A mostly helical surface that mixes leucine, isoleucine and methionine with charged and polar side chains poses a double problem: a binder has to cover the greasy parts without stranding polar groups away from water. That was the task for a nanobody against a YcfA family protein from Micavibrio aeruginosavorus. Nothing was measured for binding, and every structure and effect described here came from a model that predicts structures.

Target sequence: MPTLKHNDMVDILTHDGWKCVGQTGSHEQFKHDAKPNVVTVTNHGPKDIPCGTVRSILKTAGLDNVLKQLQHGASIKQLSKQMAKEMRAHLA

Starting nanobody: QVQLQESGGGLVQAGGSLRLSCVASGRSISDDMMVWFRQAPGKERKFVAAIKLIITRYAESVKGRFTISRDNAKNTVHLQMNSLKPEDTAVYYCHSIDVPSRRRYWGKGTQVTVSS

Numbering runs sequentially along each chain, with no antibody scheme. In the starting model, the nanobody's CDR2 lay against a target patch that included Ile12, His15, Leu79 and Met83, while CDR1 and CDR3 met the helix carrying Glu86, Met87 and His90. Each mutant was built on the baseline, the best design up to that point, and compared with it. All replacements were in the nanobody.

The first mutant was Ala50→Lys/Arg102→Tyr. Ala50 in CDR2 had only grazed the target's Met83 and Met87, and Arg102 in CDR3 had grazed its His90. The mutant ranked worse and was set aside. The model could not place it reliably; a long, charged lysine may have fitted poorly beside the methionines, though the tyrosine was not tested separately.

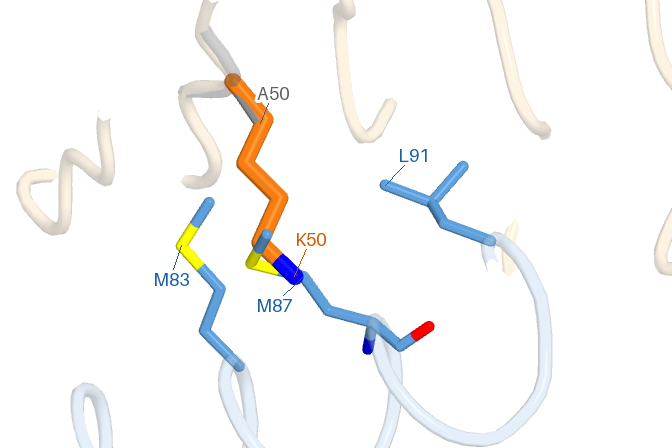
Ala50→Lys overlaid on the baseline pose near target Met83, Met87 and Leu91, with the old side chain gray, the new one orange and target residues blue. Throughout, dashed lines are the polar contacts of just the one model drawn; a bond that most other predictions lack is treated as absent in the text.

Ile97→Phe changed a CDR3 residue that packed against the target's His90. The predicted effect was negative, and the starting design remained the baseline. No dependable pose emerged, so the contacts offered no explanation.

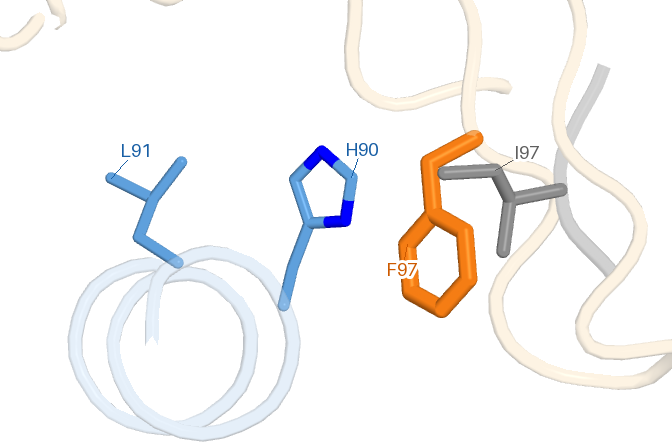
Ile97→Phe beside target His90 and Leu91.

Ile55→Trp enlarged a CDR2 side chain resting on the target's Leu79, Ser80 and Met83. This was predicted to boost binding and became the baseline. The tryptophan kept those partners and reached target His15, probably because its broad ring covered more of this largely nonpolar patch. Elsewhere the packing shifted: nanobody Met33 and Ala50 picked up target Leu91, while framework Phe37 lost it.

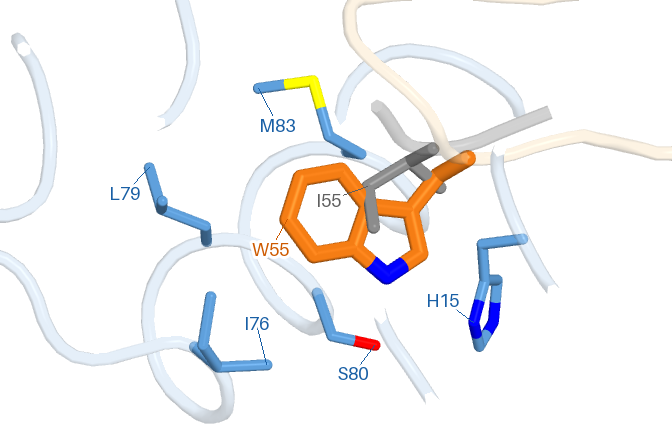
Ile55→Trp among target His15, Ile76, Leu79, Ser80 and Met83.

Next came Ser30→Glu/Ile51→Val/Ile97→Phe/Arg103→Glu. In the baseline, Ser30 of CDR1 lightly brushed target Asn65, Ile51 brushed Met87 and Ile97 brushed His90, while Arg103 had no steady partner. The mutant ranked higher, and all four replacements were carried forward.

Glu30 packed on target Asn65, hydrogen-bonded to it through the backbone and formed a salt bridge with Lys68, as did the neighboring nanobody Asp31. Phe97 and Arg104 packed on target His90, and nanobody His95 hydrogen-bonded to it. Val51 stayed marginal and Glu103 found no partner. No single replacement could be credited, but Phe97 had ranked worse alone in the starting design, so its effect may have depended on its surroundings.

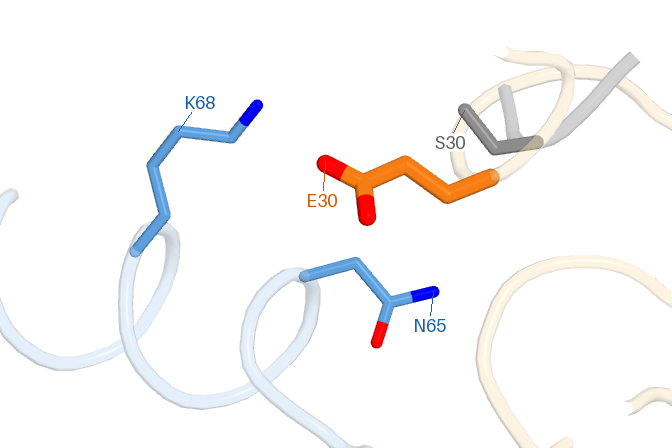
Ser30→Glu next to target Asn65 and Lys68.

Asp31→Gln/Trp55→Val/Arg57→Trp/Val99→Tyr spanned all three loops. Asp31 had paired with target Lys68, Arg57 lay on Met87 and Val99 on Glu86. Trp55 by now packed on target Ile76, Leu79, Ser80 and Met83 and hydrogen-bonded to Ser80. The mutant ranked far lower and was dropped. It had no trustworthy pose, and losing both the salt bridge and the large ring was a plausible cause.

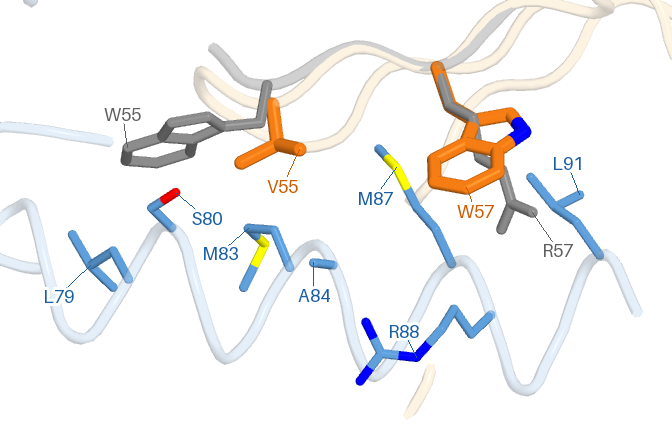
Trp55→Val and Arg57→Trp overlaid on the baseline pose near target Leu79, Ser80, Met83 and Met87.

In Val51→Thr/Ile54→Thr/Trp55→Leu/Phe97→Ile, Ile54 had sat among the target's Ile12, His15, Asp16 and Leu63. Trp55 had covered the adjoining patch, Phe97 lay on target His90, and Val51 hardly reached Met87. The predicted effect was strongly negative, leaving the baseline as it was. The binding mode was uncertain, but a hydroxyl at 54 and a smaller side chain at 55 may both have weakened the nonpolar packing of CDR2.

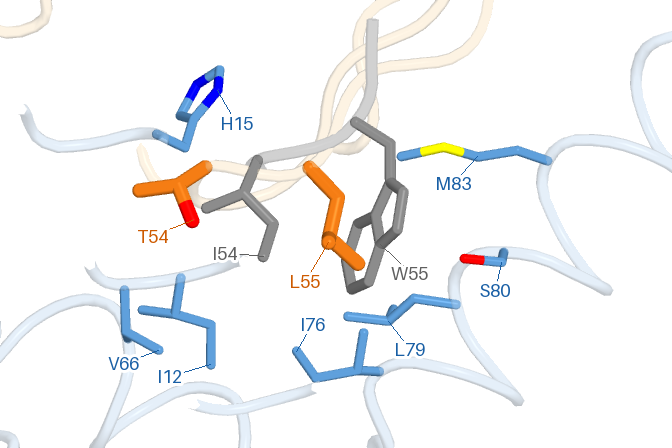
Trp55→Leu and Ile54→Thr near target Ile12, His15, Leu79 and Met83.

Leu53→Lys/Trp55→Gly/Arg57→Lys/Arg104→Lys altered Leu53, which touched target Asn65, Gln69 and Met83, along with the tryptophan over Leu79 and Ser80 and the arginines on Met87 and His90. It was predicted to diminish binding sharply and was discarded. The model settled on no firm arrangement. Glycine removed the side chain at 55 altogether, and lysine at 53 would have brought a positive charge near target Lys68; either could have contributed.

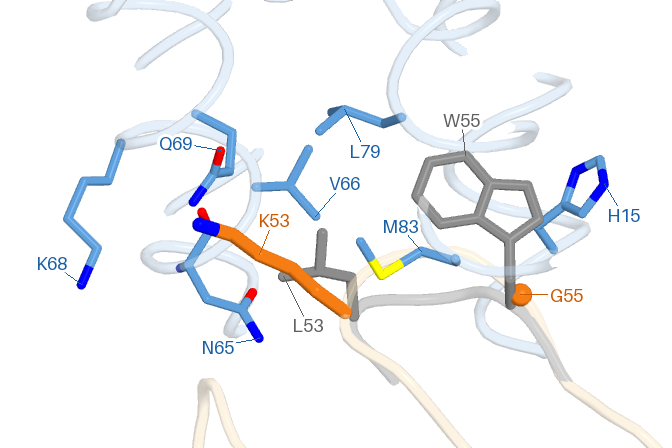
Trp55→Gly and Leu53→Lys overlaid on the baseline pose near target Asn65, Lys68, Gln69, Leu79 and Met83.

The following mutant was Val35→Pro/Leu53→Phe/Trp55→Phe/Val99→Ala. Val35 had packed on target Leu91 and Val99 on Glu86, while Leu53 and Trp55 shared Met83. It ranked worse and was not kept. Phe53 lay on target Asn65, Val66, Gln69 and Leu79, and Phe55 on His15, Ile76, Leu79 and Ser80, so both had left Met83. Pro35 lost Leu91, though Ala99 still met Glu86. Phenylalanine could not supply the indole's hydrogen bond to Ser80, which may have been part of the cost.

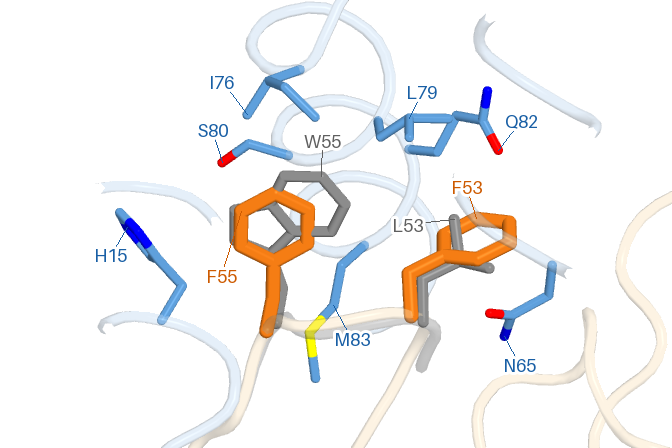
Trp55→Phe and Leu53→Phe among target His15, Asn65, Ile76, Leu79, Ser80 and Met83.

Met33→Ile concerned a CDR1 residue stretched across the target's Glu86, Met87, His90 and Leu91. The replacement was predicted to be harmful, so methionine stayed. Isoleucine kept the other partners but lost Leu91, and the salt bridge from nanobody Asp31 to target Lys68 also disappeared. A long, flexible chain seemed to follow this helix better than a shorter, branched one.

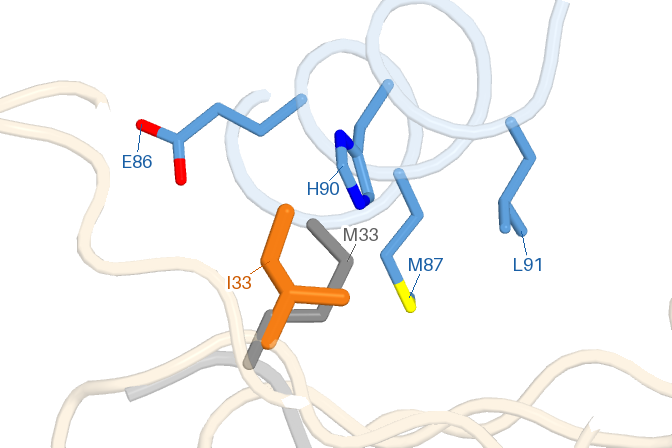
Met33→Ile against target Glu86, Met87, His90 and Leu91.

Asp31→Thr/Met33→Leu/Arg57→Ile/Val99→Ala changed the partner of target Lys68, that same methionine, and the residues resting on target Met87 and Glu86. This combination ranked much lower and went no further. Without a reliable pose the cause stayed open, although it removed a charge pair and shortened several side chains facing one helix.

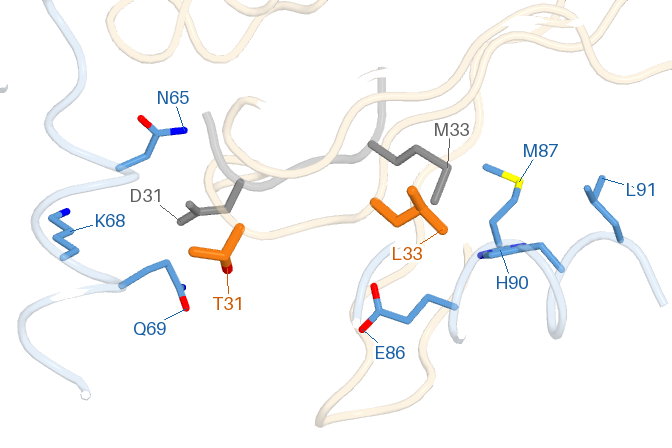
Met33→Leu and Asp31→Thr near target Lys68, Glu86, Met87, His90 and Leu91.

With Leu53→Pro/Ile54→Ala/Phe97→Ala/Arg104→Thr, both ends of the interface were involved. Leu53 and Ile54 had covered the target around Asn65, Leu63 and Ile12, and Phe97 and Arg104 had packed on His90. The predicted effect was heavily negative, and the baseline stood. The mutant could not be docked with confidence. Smaller side chains presumably left gaps, and proline may have distorted CDR2.

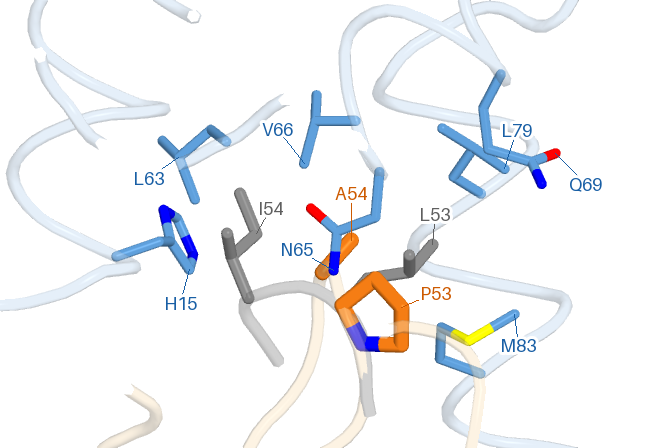
Ile54→Ala and Leu53→Pro overlaid on the baseline pose near target His15, Leu63, Asn65 and Gln69.

Val99→Ile added one carbon to a CDR3 residue packed on the target's Glu86. The mutant ranked far worse and was rejected. Ile99 kept Glu86 and also reached target His90, but nanobody His95 and Arg104 lost their contacts with that histidine, and Trp55 lost target Ile76. The new contact may have come at the expense of a better arrangement around His90.

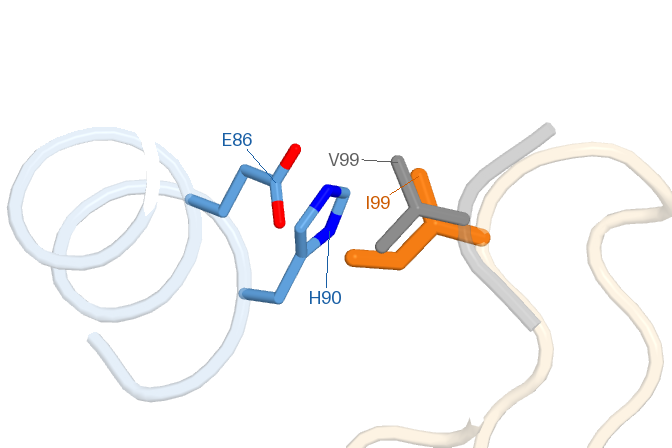
Val99→Ile beside target Glu86 and His90.

Val99→Tyr put an aromatic ring in place of the same valine on target Glu86. It ranked lower, and valine was retained. Tyr99 still packed on Glu86, while nanobody Arg104 lost target His90 and Trp55 lost Ile76. Since tyrosine cost less than isoleucine, size alone was not the explanation. Both disturbed the packing on His90, and the survival of the His95 hydrogen bond here might account for the milder result.

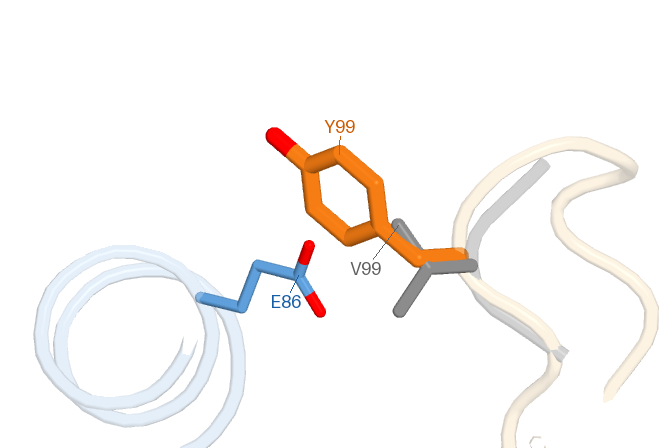
Val99→Tyr beside target Glu86.

Asp31→Asn/Arg57→Thr/Phe97→Leu/Val99→Thr replaced residues that met the target's Lys68, Met87, His90 and Glu86, respectively. Binding was predicted to be greatly diminished, and none was adopted. No convincing complex was obtained. Asparagine kept the shape of aspartate without its charge, and threonine lacked the reach of arginine, but their effects could not be separated from the rest.

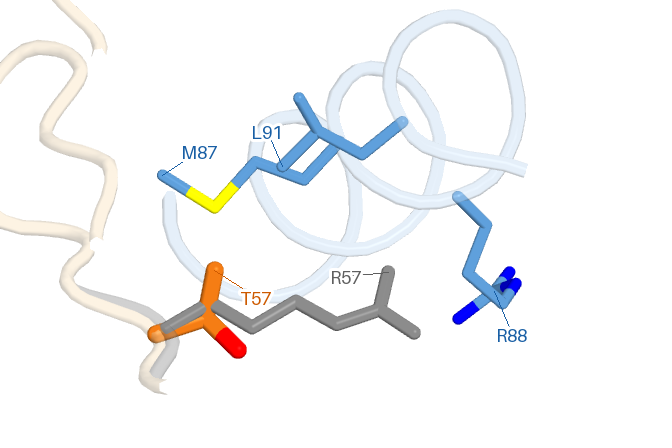
Arg57→Thr overlaid on the baseline pose near target Met87, Arg88 and Leu91.

Lys52→Leu/Ile54→Thr/Trp55→Tyr/Thr56→Asp was confined to CDR2. Lys52 had packed on target Met83 and Glu86 and formed a salt bridge with the latter. Ile54 and Trp55 had covered the surface from Ile12 to Met83, and Thr56 only skimmed Met87. The set was predicted to be very harmful and was abandoned. Its pose was unresolved; trading a positive charge for a negative one near target Glu86, while making position 54 polar, was a likely burden.

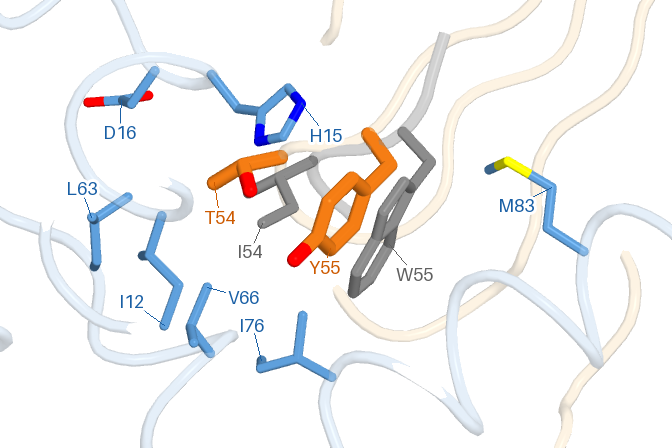
Trp55→Tyr and Ile54→Thr near target Ile12, His15, Asp16, Leu63 and Met83.

Lys52→Arg kept the charge of the residue that lay on target Met83 and both packed and paired with Glu86. It ranked far lower, so lysine remained. Arginine preserved the salt bridge and the Met83 contact but no longer packed on Glu86, and nanobody Trp55 shifted from target Ile76 to His15. These modest changes did not fully explain so large a drop, though they suggested that shape mattered here as well as charge.

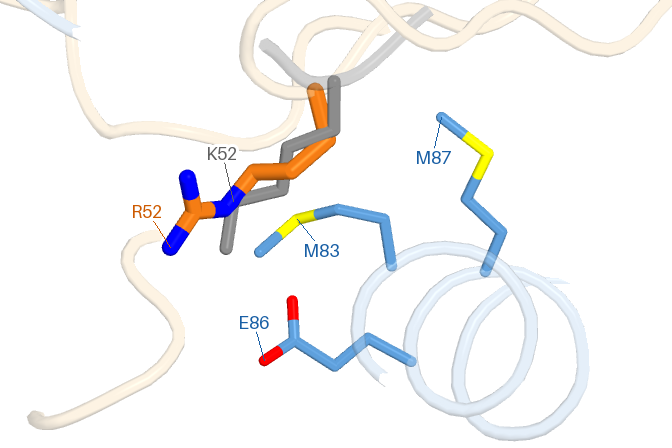
Lys52→Arg among target Met83, Glu86 and Met87.

Ile29→Thr/Glu30→Gln changed adjacent CDR1 residues. Ile29 had no steady target contact, whereas Glu30 packed on target Asn65, hydrogen-bonded to it through the backbone and paired with Lys68. The predicted effect was positive, and this mutant became the baseline. Gln30 kept both interactions with Asn65 but gave up the salt bridge, Thr29 stayed clear of the target, and nanobody Leu53 gained target Leu79. With Asp31 still serving Lys68, a second acid was apparently dispensable. The contacts did not show which replacement brought the gain.

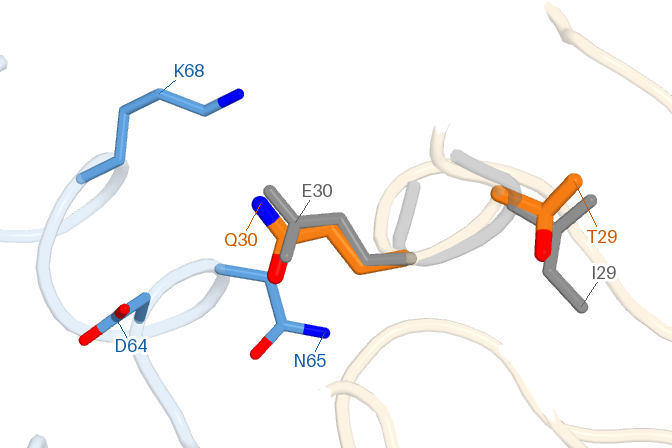
Glu30→Gln and Ile29→Thr near target Asp64, Asn65 and Lys68.

In Gln30→Ser/Val51→Ile/Trp55→Phe/Phe97→Ile, Gln30 had lain on target Asn65, Val51 at the fringe of Met87 and Phe97 on His90, with Trp55 packed from Ile76 to Met83 and bonded to Ser80. The mutant ranked much worse and was not carried forward. Ser30 kept only the backbone bond, and Ile51 remained marginal. Phe55 gained target His15 but lost Ile76 and the hydrogen bond. Ile97 merely grazed His90 and Leu91, and nanobody His95 lost its bond to His90. The penalty probably reflected loosening at several places.

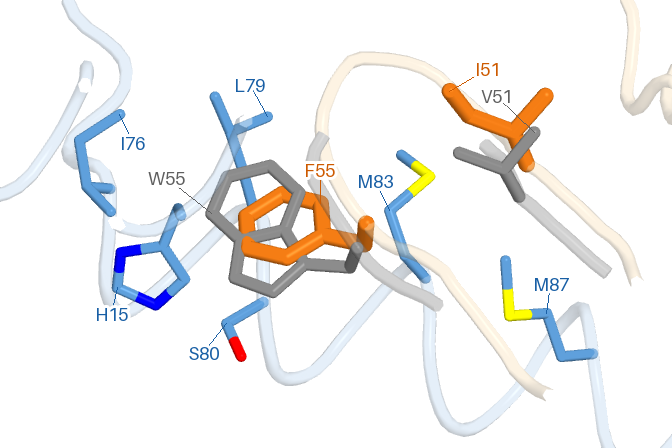
Trp55→Phe and Val51→Ile near target His15, Ile76, Ser80, Met83 and Met87.

Met33→Trp/Val51→Tyr introduced large rings where methionine had spanned target Glu86, Met87, His90 and Leu91 and valine had scarcely met Met87. The pair was predicted to be strongly harmful and was left out. The model gave no reliable placement, and crowding at the interface or within the nanobody was a possible reason.

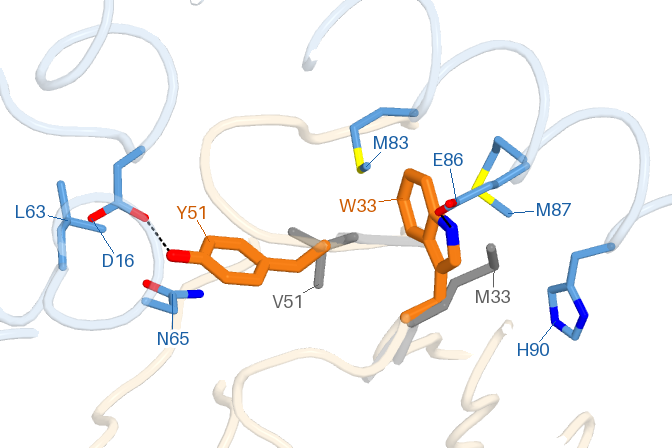
Met33→Trp and Val51→Tyr with target Met83, Glu86, Met87 and His90.

The best design overall was the one produced by Ile29→Thr/Glu30→Gln. Relative to the start it carried Ile29→Thr/Ser30→Gln/Ile51→Val/Ile55→Trp/Ile97→Phe/Arg103→Glu. It ranked far better than the starting nanobody, and its interface was predicted with confidence.

Final nanobody: QVQLQESGGGLVQAGGSLRLSCVASGRSTQDDMMVWFRQAPGKERKFVAAVKLIWTRYAESVKGRFTISRDNAKNTVHLQMNSLKPEDTAVYYCHSFDVPSRERYWGKGTQVTVSS

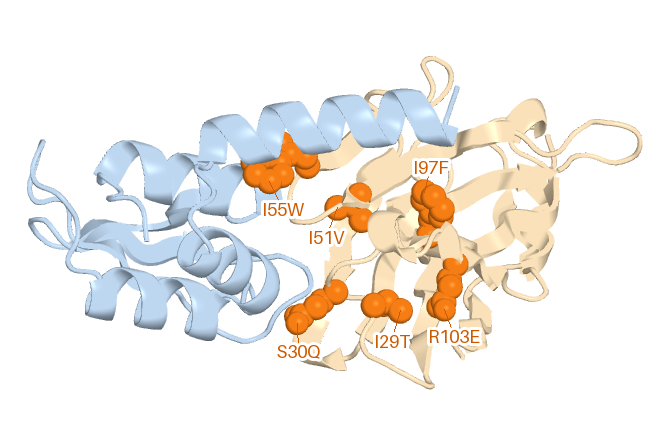
The whole final complex, with the target pale blue, the nanobody pale orange and side chains that differ from the start as orange spheres.

The predictions favored a nonpolar CDR2 core with well-placed polar groups around it. The clearest preference was tryptophan at nanobody position 55, covering target Ile76, Leu79 and Met83 and hydrogen-bonding to Ser80. Beside it, Ile54 packed near target Ile12 and Leu63, and Leu53 linked Asn65 and Gln69 to Leu79 and Met83. Smaller or more polar residues at these positions always ranked lower, though only ever in combination with other replacements.

Along the target helix from Glu86 to Leu91, single replacements favored flexible methionine at nanobody position 33, lysine at 52 and compact valine at 99. The best design also laid Arg57 on target Met87, set Val35 and Phe47 against Leu91, and surrounded His90 with His95, Phe97 and Arg104, although the benefit of Phe97 was never isolated. At the other edge, Asp31 paired with target Lys68, and a neutral glutamine at 30 sufficed for Asn65.

The changes to avoid, by these predictions, were those that stripped the CDR2 core, gave up the charge pairs with target Glu86 and Lys68, or unsettled the packing around His90. Even conservative replacements at 33, 52 and 99 were predicted to diminish binding.